# Nanobody substitutions against a bacterial ester cyclase

The target, a bacterial ester cyclase: MDNKMIVQRLVDEVINGRQLDVLDELCTPALAPKLRLAFMQFLEAFGDWRQTVVELVAEADTVVARFRCEGTQTGDWLGLPATGRRMRIDEVYFFRIENGRIVRLWGLEDTWTRRRQLAGEDARLGELGSLS

The starting nanobody (numbered sequentially, not by an antibody scheme): QVQLVESGGGLVQAGGSLRLSCAASGFTFPILFMAWYRQAPGKEREWVAAINLLFGSTKYADSVKGRFTISRDNAKNTVYLQMNSLKPEDTAVYYCYVFSDEEYWGQGTQVTVSA

Structure prediction before any mutation:
Amino acid sequence: MDNKMIVQRLVDEVINGRQLDVLDELCTPALAPKLRLAFMQFLEAFGDWRQTVVELVAEADTVVARFRCEGTQTGDWLGLPATGRRMRIDEVYFFRIENGRIVRLWGLEDTWTRRRQLAGEDARLGELGSLS
Amino acid sequence: QVQLVESGGGLVQAGGSLRLSCAASGFTFPILFMAWYRQAPGKEREWVAAINLLFGSTKYADSVKGRFTISRDNAKNTVYLQMNSLKPEDTAVYYCYVFSDEEYWGQGTQVTVSA
């Protein structure tokens, strides 16, 4: 399974499909329980969460992915009370993959746009990466 | 064919109660999350209550906490909204929402609360 397919399975099966046990196949034993806890906390706050892979780039043991993320905040999360507001933002993640398993990841999300959307402000800035 | 059928709406006096039902059928993927939304005339659709089927947890908008209860029938893929202590401002079309492989919306059921 190539490294891009490992990231695609993480999105399709774990995140969108809620099959959290698949983390044991895709991640090292050290990482899998950490990601499980993080996804459980997040999916509790955004029960209709969905991610789409917009771009995938792979070189050697690194995969970089841009995700389009959507959901409705129905639980408290990161100090923001649940408002039922819709969120739609991009996130970028770097995955290090060794021996067919994710060993670590690092991500950057548009936290400013997310906070504005969840606070009820007009936050179209989440698409600033595309200039025409 | 995926189908969502809402029922239980109607006219009720302030302080009264209604129970809405949403029967879900035709899903080939697991249902992950069910919710109720409402839309009053001239206003945007707003979230009311949700049940997260992964965790079994329920959540409510502040405007309905303590008055509304979301629940489901374990056997029938049916979600309910028990609405107590109804106020005129609860008047709206109530929509069932189901998240599975995609988002699915019901056709809506009218709730009217008279003063």

Every structure and every effect reported here was predicted by computation, not measured.

## 1. F33->W and N52->M

In the binder's CDR1, F33 rested against target loop residues G47, D48 and T74. In CDR2, N52 hydrogen-bonded to the backbone of target L43. Replacing both gave a large predicted loss, and the variant could not be placed reliably. Tryptophan may have been too bulky, and methionine lacks asparagine's hydrogen-bonding amide.

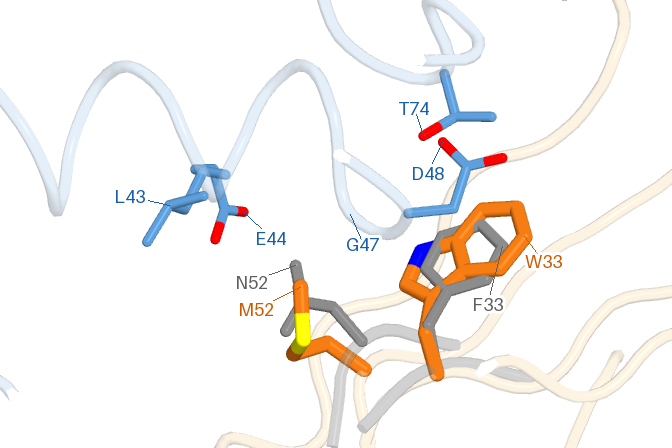
F33->W and N52->M laid onto the earlier pose, with old side chains gray, new ones orange and target L43, E44, G47, D48 and T74 blue. Only one of the repeated predictions is pictured each time, with dashes for its possible hydrogen bonds; the description keeps to bonds found in a majority of the models.

## 2. F33->I and F55->L

Binder F33 lay on the target loops, while F55 in CDR2 covered M40, L43 and E44 on a target helix. This variant was expected to hurt badly. No dependable binding mode emerged, perhaps because branched side chains could not replace the flat rings.

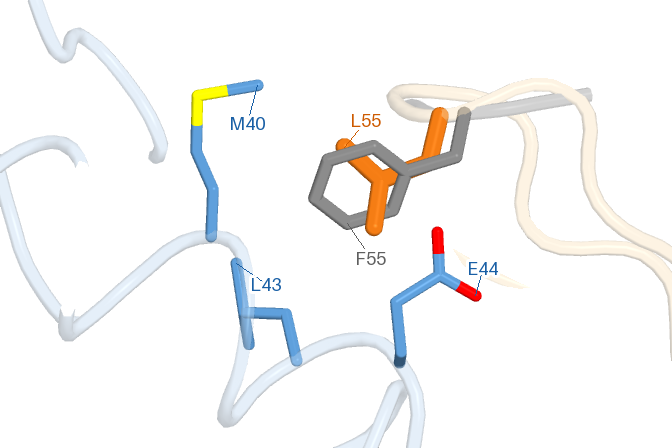
F55->L beside target M40, L43 and E44.

## 3. L32->F and K59->S

L32 in CDR1 touched target R18. K59 in CDR2 formed a salt bridge with target E44 and leaned on T74. The predicted effect was positive, and the variant became the baseline. F32 reached target G17 as well as R18, and S59 hydrogen-bonded to the T74 backbone. The broader ring, the new bond or both apparently outweighed the lost salt bridge.

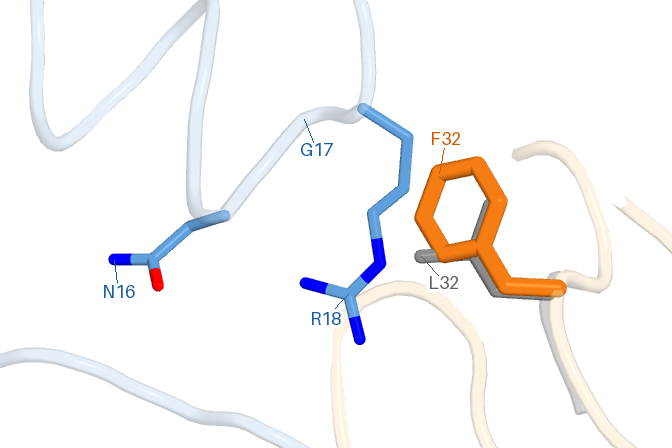
L32->F near target N16, G17 and R18.

## 4. N52->K and F99->E

Binder N52 bonded to the target L43 backbone, and F99 in CDR3 lay against target D48 and W49. The pair was computed to be strongly unfavorable, leaving no credible pose. Glutamate beside the acidic D48 could have been repelled, and lysine may have been too long for asparagine's place.

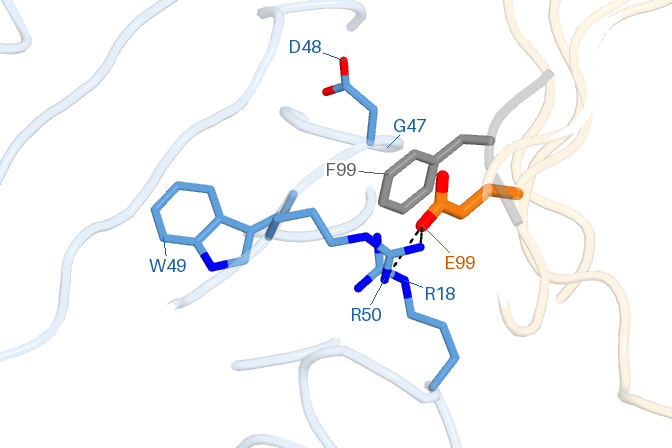
F99->E with target R18, G47, D48, W49 and R50.

## 5. F55->L and F99->W

Binder F55 covered target M40, L43 and E44, and F99 met D48 and W49. A large predicted loss followed. L55 no longer reached M40, and W99 contacted target R18, D48 and R50. Binder E103 moved away from target D48, a like charge, but lost its salt bridge to target R86. Thinner helix packing or a displaced CDR3 could explain the result.

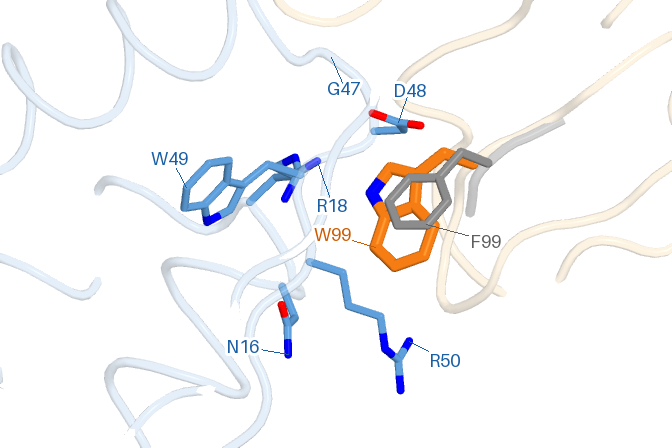
F99->W among target N16, R18, G47, D48, W49 and R50.

## 6. L54->R and E102->G

L54 in CDR2 touched target R18, while E102 in CDR3 only grazed target R50. These substitutions were expected to help and were carried forward. R54 kept the R18 contact and added a hydrogen bond to its backbone, and binder F55 gained target L20. G102 remained peripheral. The new contacts suggest a better-seated CDR2, though neither substitution was tested alone.

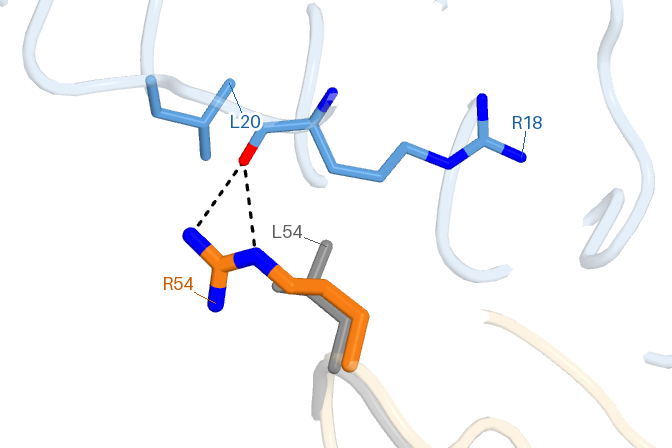
L54->R beside target R18 and L20.

## 7. R54->L and S59->K

Binder R54 and S59 bonded to the backbones of target R18 and T74, respectively. Restoring the original residues had a negative predicted effect. L54 touched target L43 instead, K59 met T74 and paired with target D76, and binder F55 lost L20. The salt bridge apparently did not compensate for the missing backbone bonds and packing.

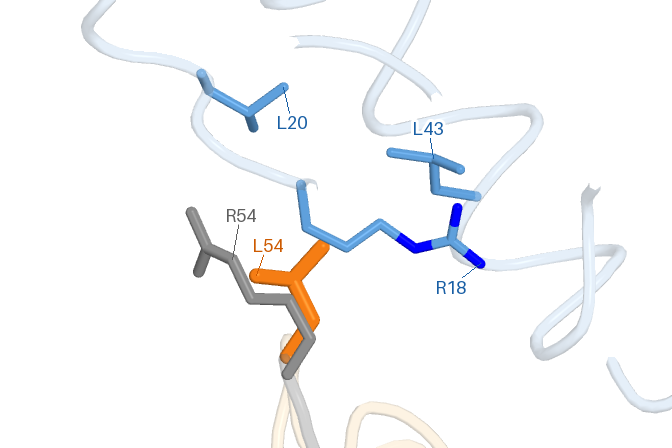
R54->L near target R18, L20 and L43.

## 8. S57->T and F99->T

S57 in CDR2 hydrogen-bonded to target E44, and binder F99 now spanned target D48, W49 and R50. The variant was computed to be highly unfavorable, and its placement was uncertain. Threonine retained a hydroxyl at 57, though its methyl could have crowded the site. At 99 it offered far less surface than a ring.

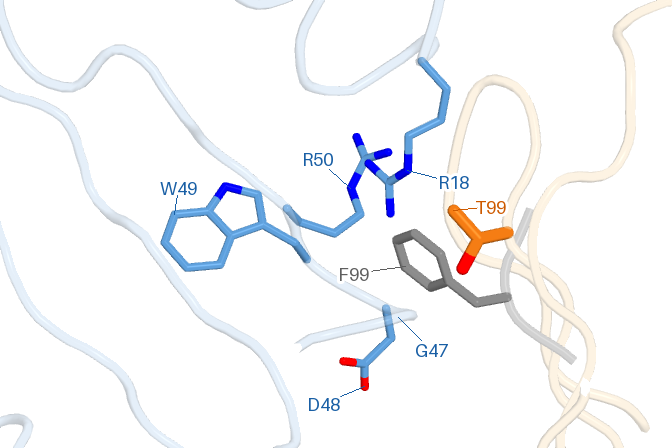
F99->T with target R18, G47, D48, W49 and R50.

## 9. R54->S and F55->K

Binder R54 engaged target R18, and F55 covered target L20, M40, L43 and E44. The predicted effect was strongly negative. S54 hydrogen-bonded to E44, which K55 only brushed. A charged side chain probably suited this largely hydrophobic patch poorly, even with an acid nearby.

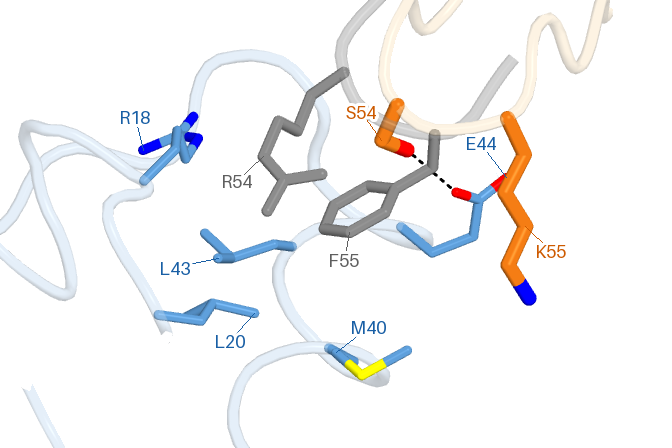
F55->K and R54->S with target R18, L20, M40, L43 and E44.

## 10. S57->Y and F99->P

Binder S57 bonded to target E44, while F99 rested on target D48, W49 and R50. Changing both was expected to hurt severely, and no trustworthy complex resulted. Tyrosine may not have fitted serine's space, and proline could have distorted CDR3 while removing the aromatic contact.

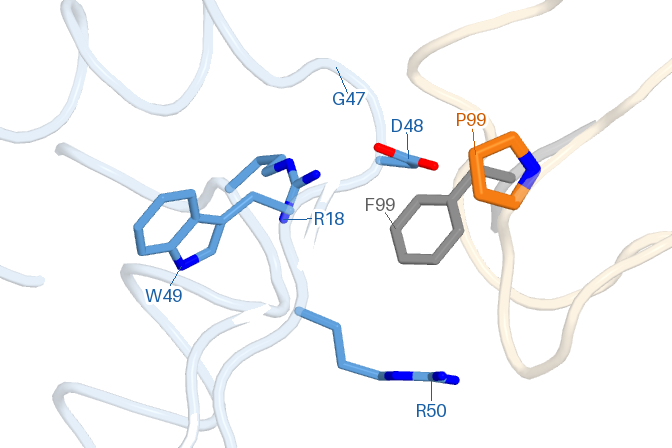
F99->P laid onto the earlier pose, with target R18, G47, D48, W49 and R50.

## 11. F55->N and F99->Y

Binder F55 occupied the target's hydrophobic patch, and F99 lay across target D48, W49 and R50. The outcome was a large predicted loss. Y99 touched target R18, D48 and R50 and bonded to the W49 backbone. However, N55 scarcely met target E44, and binder N52 and S57 lost their bonds to L43 and E44. CDR2 seemed to have loosened without its ring.

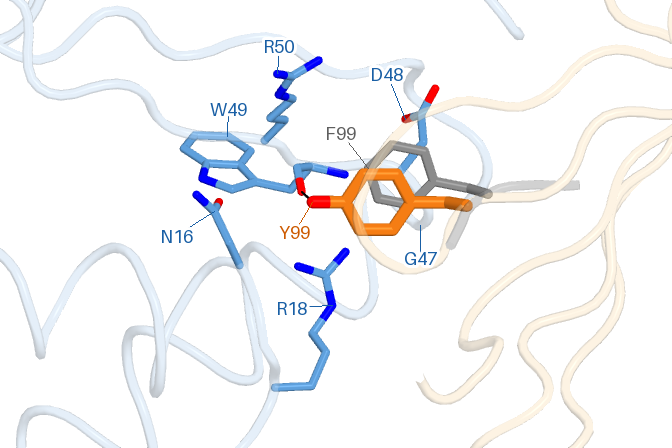
F99->Y among target N16, R18, G47, D48, W49 and R50.

## 12. F55->R and F99->K

The same two binder rings, one on the target patch around L43 and one over D48, became positive residues. This was computed to be very unfavorable, with no convincing pose. Any attraction to target E44 and D48 presumably failed to replace the aromatic packing.

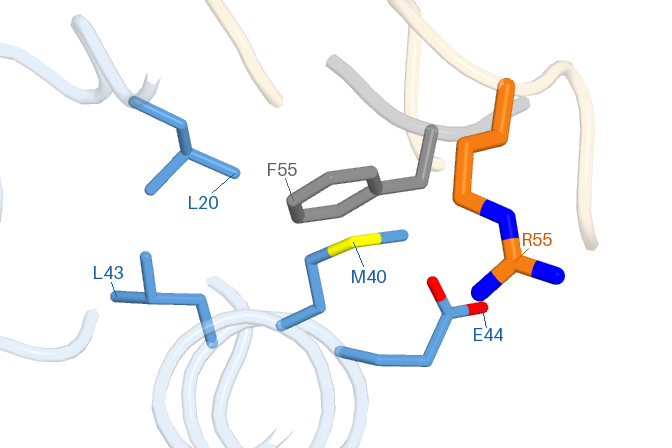
F55->R laid onto the earlier pose, with target L20, M40, L43 and E44.

## 13. F29->S and F33->H

In CDR1, F29 had no consistent target contact, whereas F33 touched target G47, D48 and T74. The variant brought a predicted gain and became the baseline. S29 also stayed clear of the target, and H33 kept G47 and T74 but not D48. A smaller polar ring may have suited these loops, but the contacts did not explain the gain.

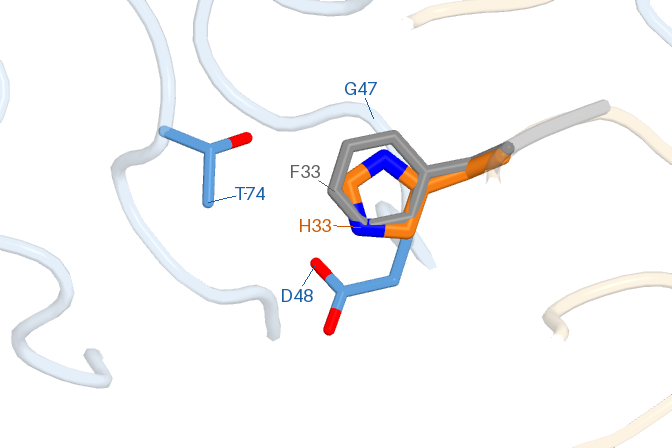
F33->H beside target G47, D48 and T74.

## 14. F55->Y and G102->M

Binder F55 contacted target L20, M40, L43 and E44, while G102 skimmed target R50. The predicted effect was sharply negative. Y55 kept all but L20, and M102 remained marginal. The added hydroxyl may have been unwelcome in the hydrophobic patch, although methionine could also have altered CDR3.

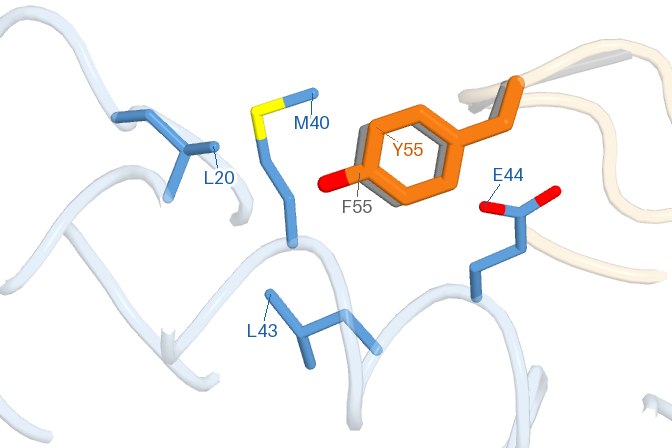
F55->Y with target L20, M40, L43 and E44.

## 15. F55->W and F99->M

Binder F55 sat on the same patch, and F99 on target D48, W49 and R50. The pair was expected to hurt greatly. W55 retained all of F55's partners, but binder N52 lost its bonds to the target L43 and E44 backbones, and M99 missed W49. The larger ring may have pushed CDR2 out of hydrogen-bonding range.

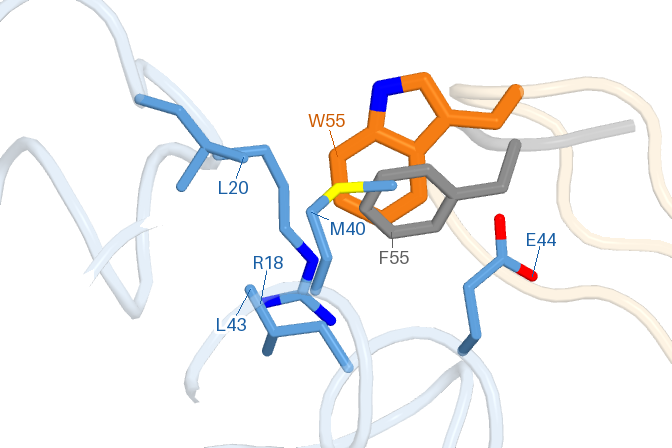
F55->W near target R18, L20, M40, L43 and E44.

## 16. A50->K and Y97->F

A50 in CDR2 touched target T74, and Y97 in CDR3 both contacted and hydrogen-bonded to target D48. A large loss was predicted, and the pose shifted. K50 bonded to the target E44 and T74 backbones, while F97 touched D48 without a hydrogen bond. Binder H33 left target G47 and T74, F32 traded G17 for L20 and L43, and P30 met R18. Lysine's length or the missing hydroxyl could have unseated the binder.

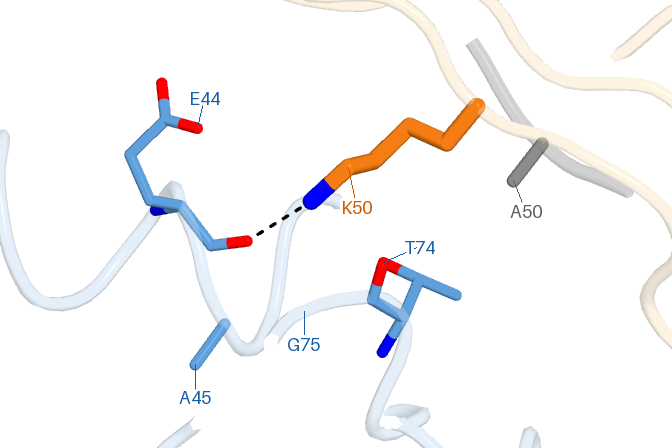
A50->K with target E44, A45, T74 and G75.

## 17. F32->L and S59->K

Binder F32 lay against target G17 and R18, and S59 bonded to the target T74 backbone. Reverting both was computed to be unfavorable. L32 kept only R18, K59 touched T74 and paired with target D76, and binder N52 lost its bond to the E44 backbone. This supported variant 3 without separating its two substitutions.

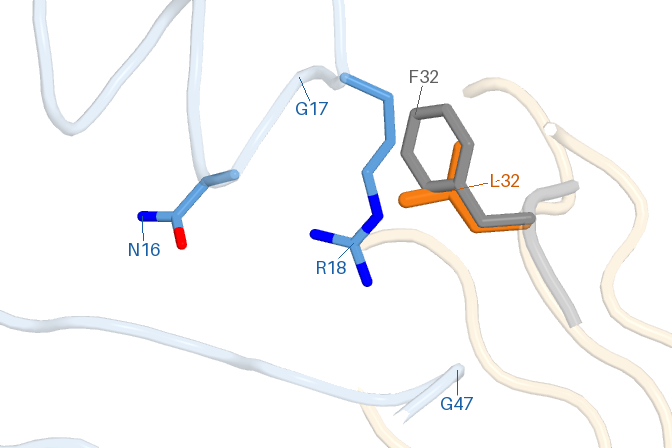
F32->L near target N16, G17, R18 and G47.

## 18. F32->Y and F55->Y

Binder F32 touched target G17 and R18, and F55 covered target L20, M40, L43 and E44. Adding a hydroxyl to each produced a large predicted loss. Y32 gained a bond to the G17 backbone, but Y55 again missed L20, and binder R54 stopped packing against R18. The resemblance to variant 14 made Y55 the likelier cause.

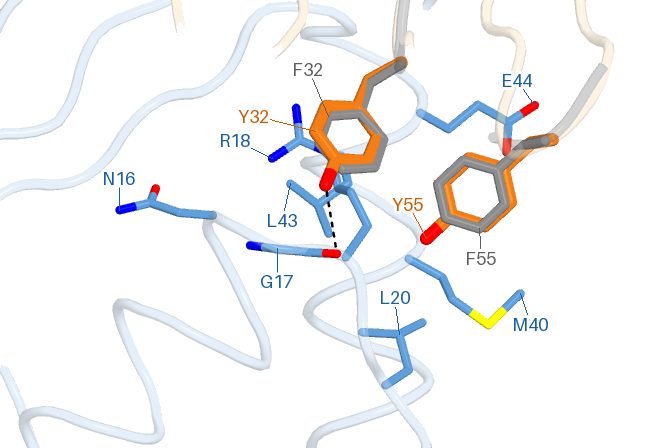
F55->Y and F32->Y with target N16, G17, R18, L20, M40, L43 and E44.

## What this target wants from a binder

Variant 13 was the best design, with a confidently modelled interface and a large predicted gain over the start. It carried F29->S, L32->F, F33->H, L54->R, K59->S and E102->G.

Its sequence: QVQLVESGGGLVQAGGSLRLSCAASGFTSPIFHMAWYRQAPGKEREWVAAINLRFGSTSYADSVKGRFTISRDNAKNTVYLQMNSLKPEDTAVYYCYVFSDGEYWGQGTQVTVSA

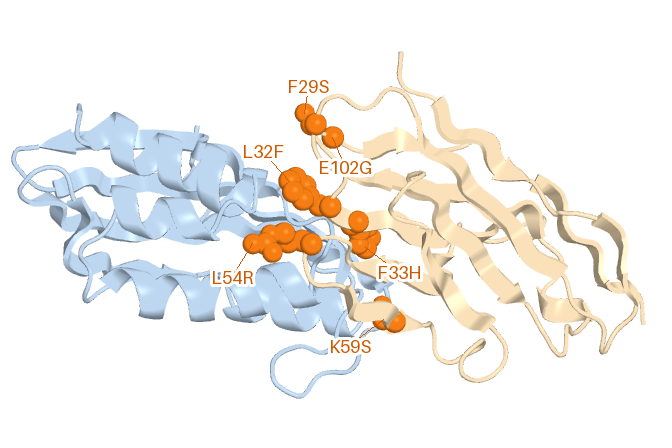
The final complex, with the target pale blue, the binder pale orange and side chains that differ from the start as orange spheres.

The predictions favored phenylalanine at binder position 55, over target L20, M40, L43 and E44, and at 99, over target D48, W49 and R50. Every variant replacing either ring had a large predicted loss, even with another aromatic. Substitutions always came in pairs, so these single-position preferences are inferences.

Around those rings, the predictions favored well-placed hydrogen bonds from the binder to the target: N52 to the L43 and E44 backbones, S57 to E44, R54 to the R18 backbone, S59 to the T74 backbone and Y97 to D48. They also favored a broad F32 against target G17 and R18, and a compact H33 ring and small A50 against T74. Framework W47, on target T74 and A82 to G84, and E103, paired with target R86, completed the interface but were never varied.

The predictions argued against charge or a different shape at binder positions 55 and 99, extra bulk at 50, 52 and 57, and giving up backbone hydrogen bonds for a lysine salt bridge at 59.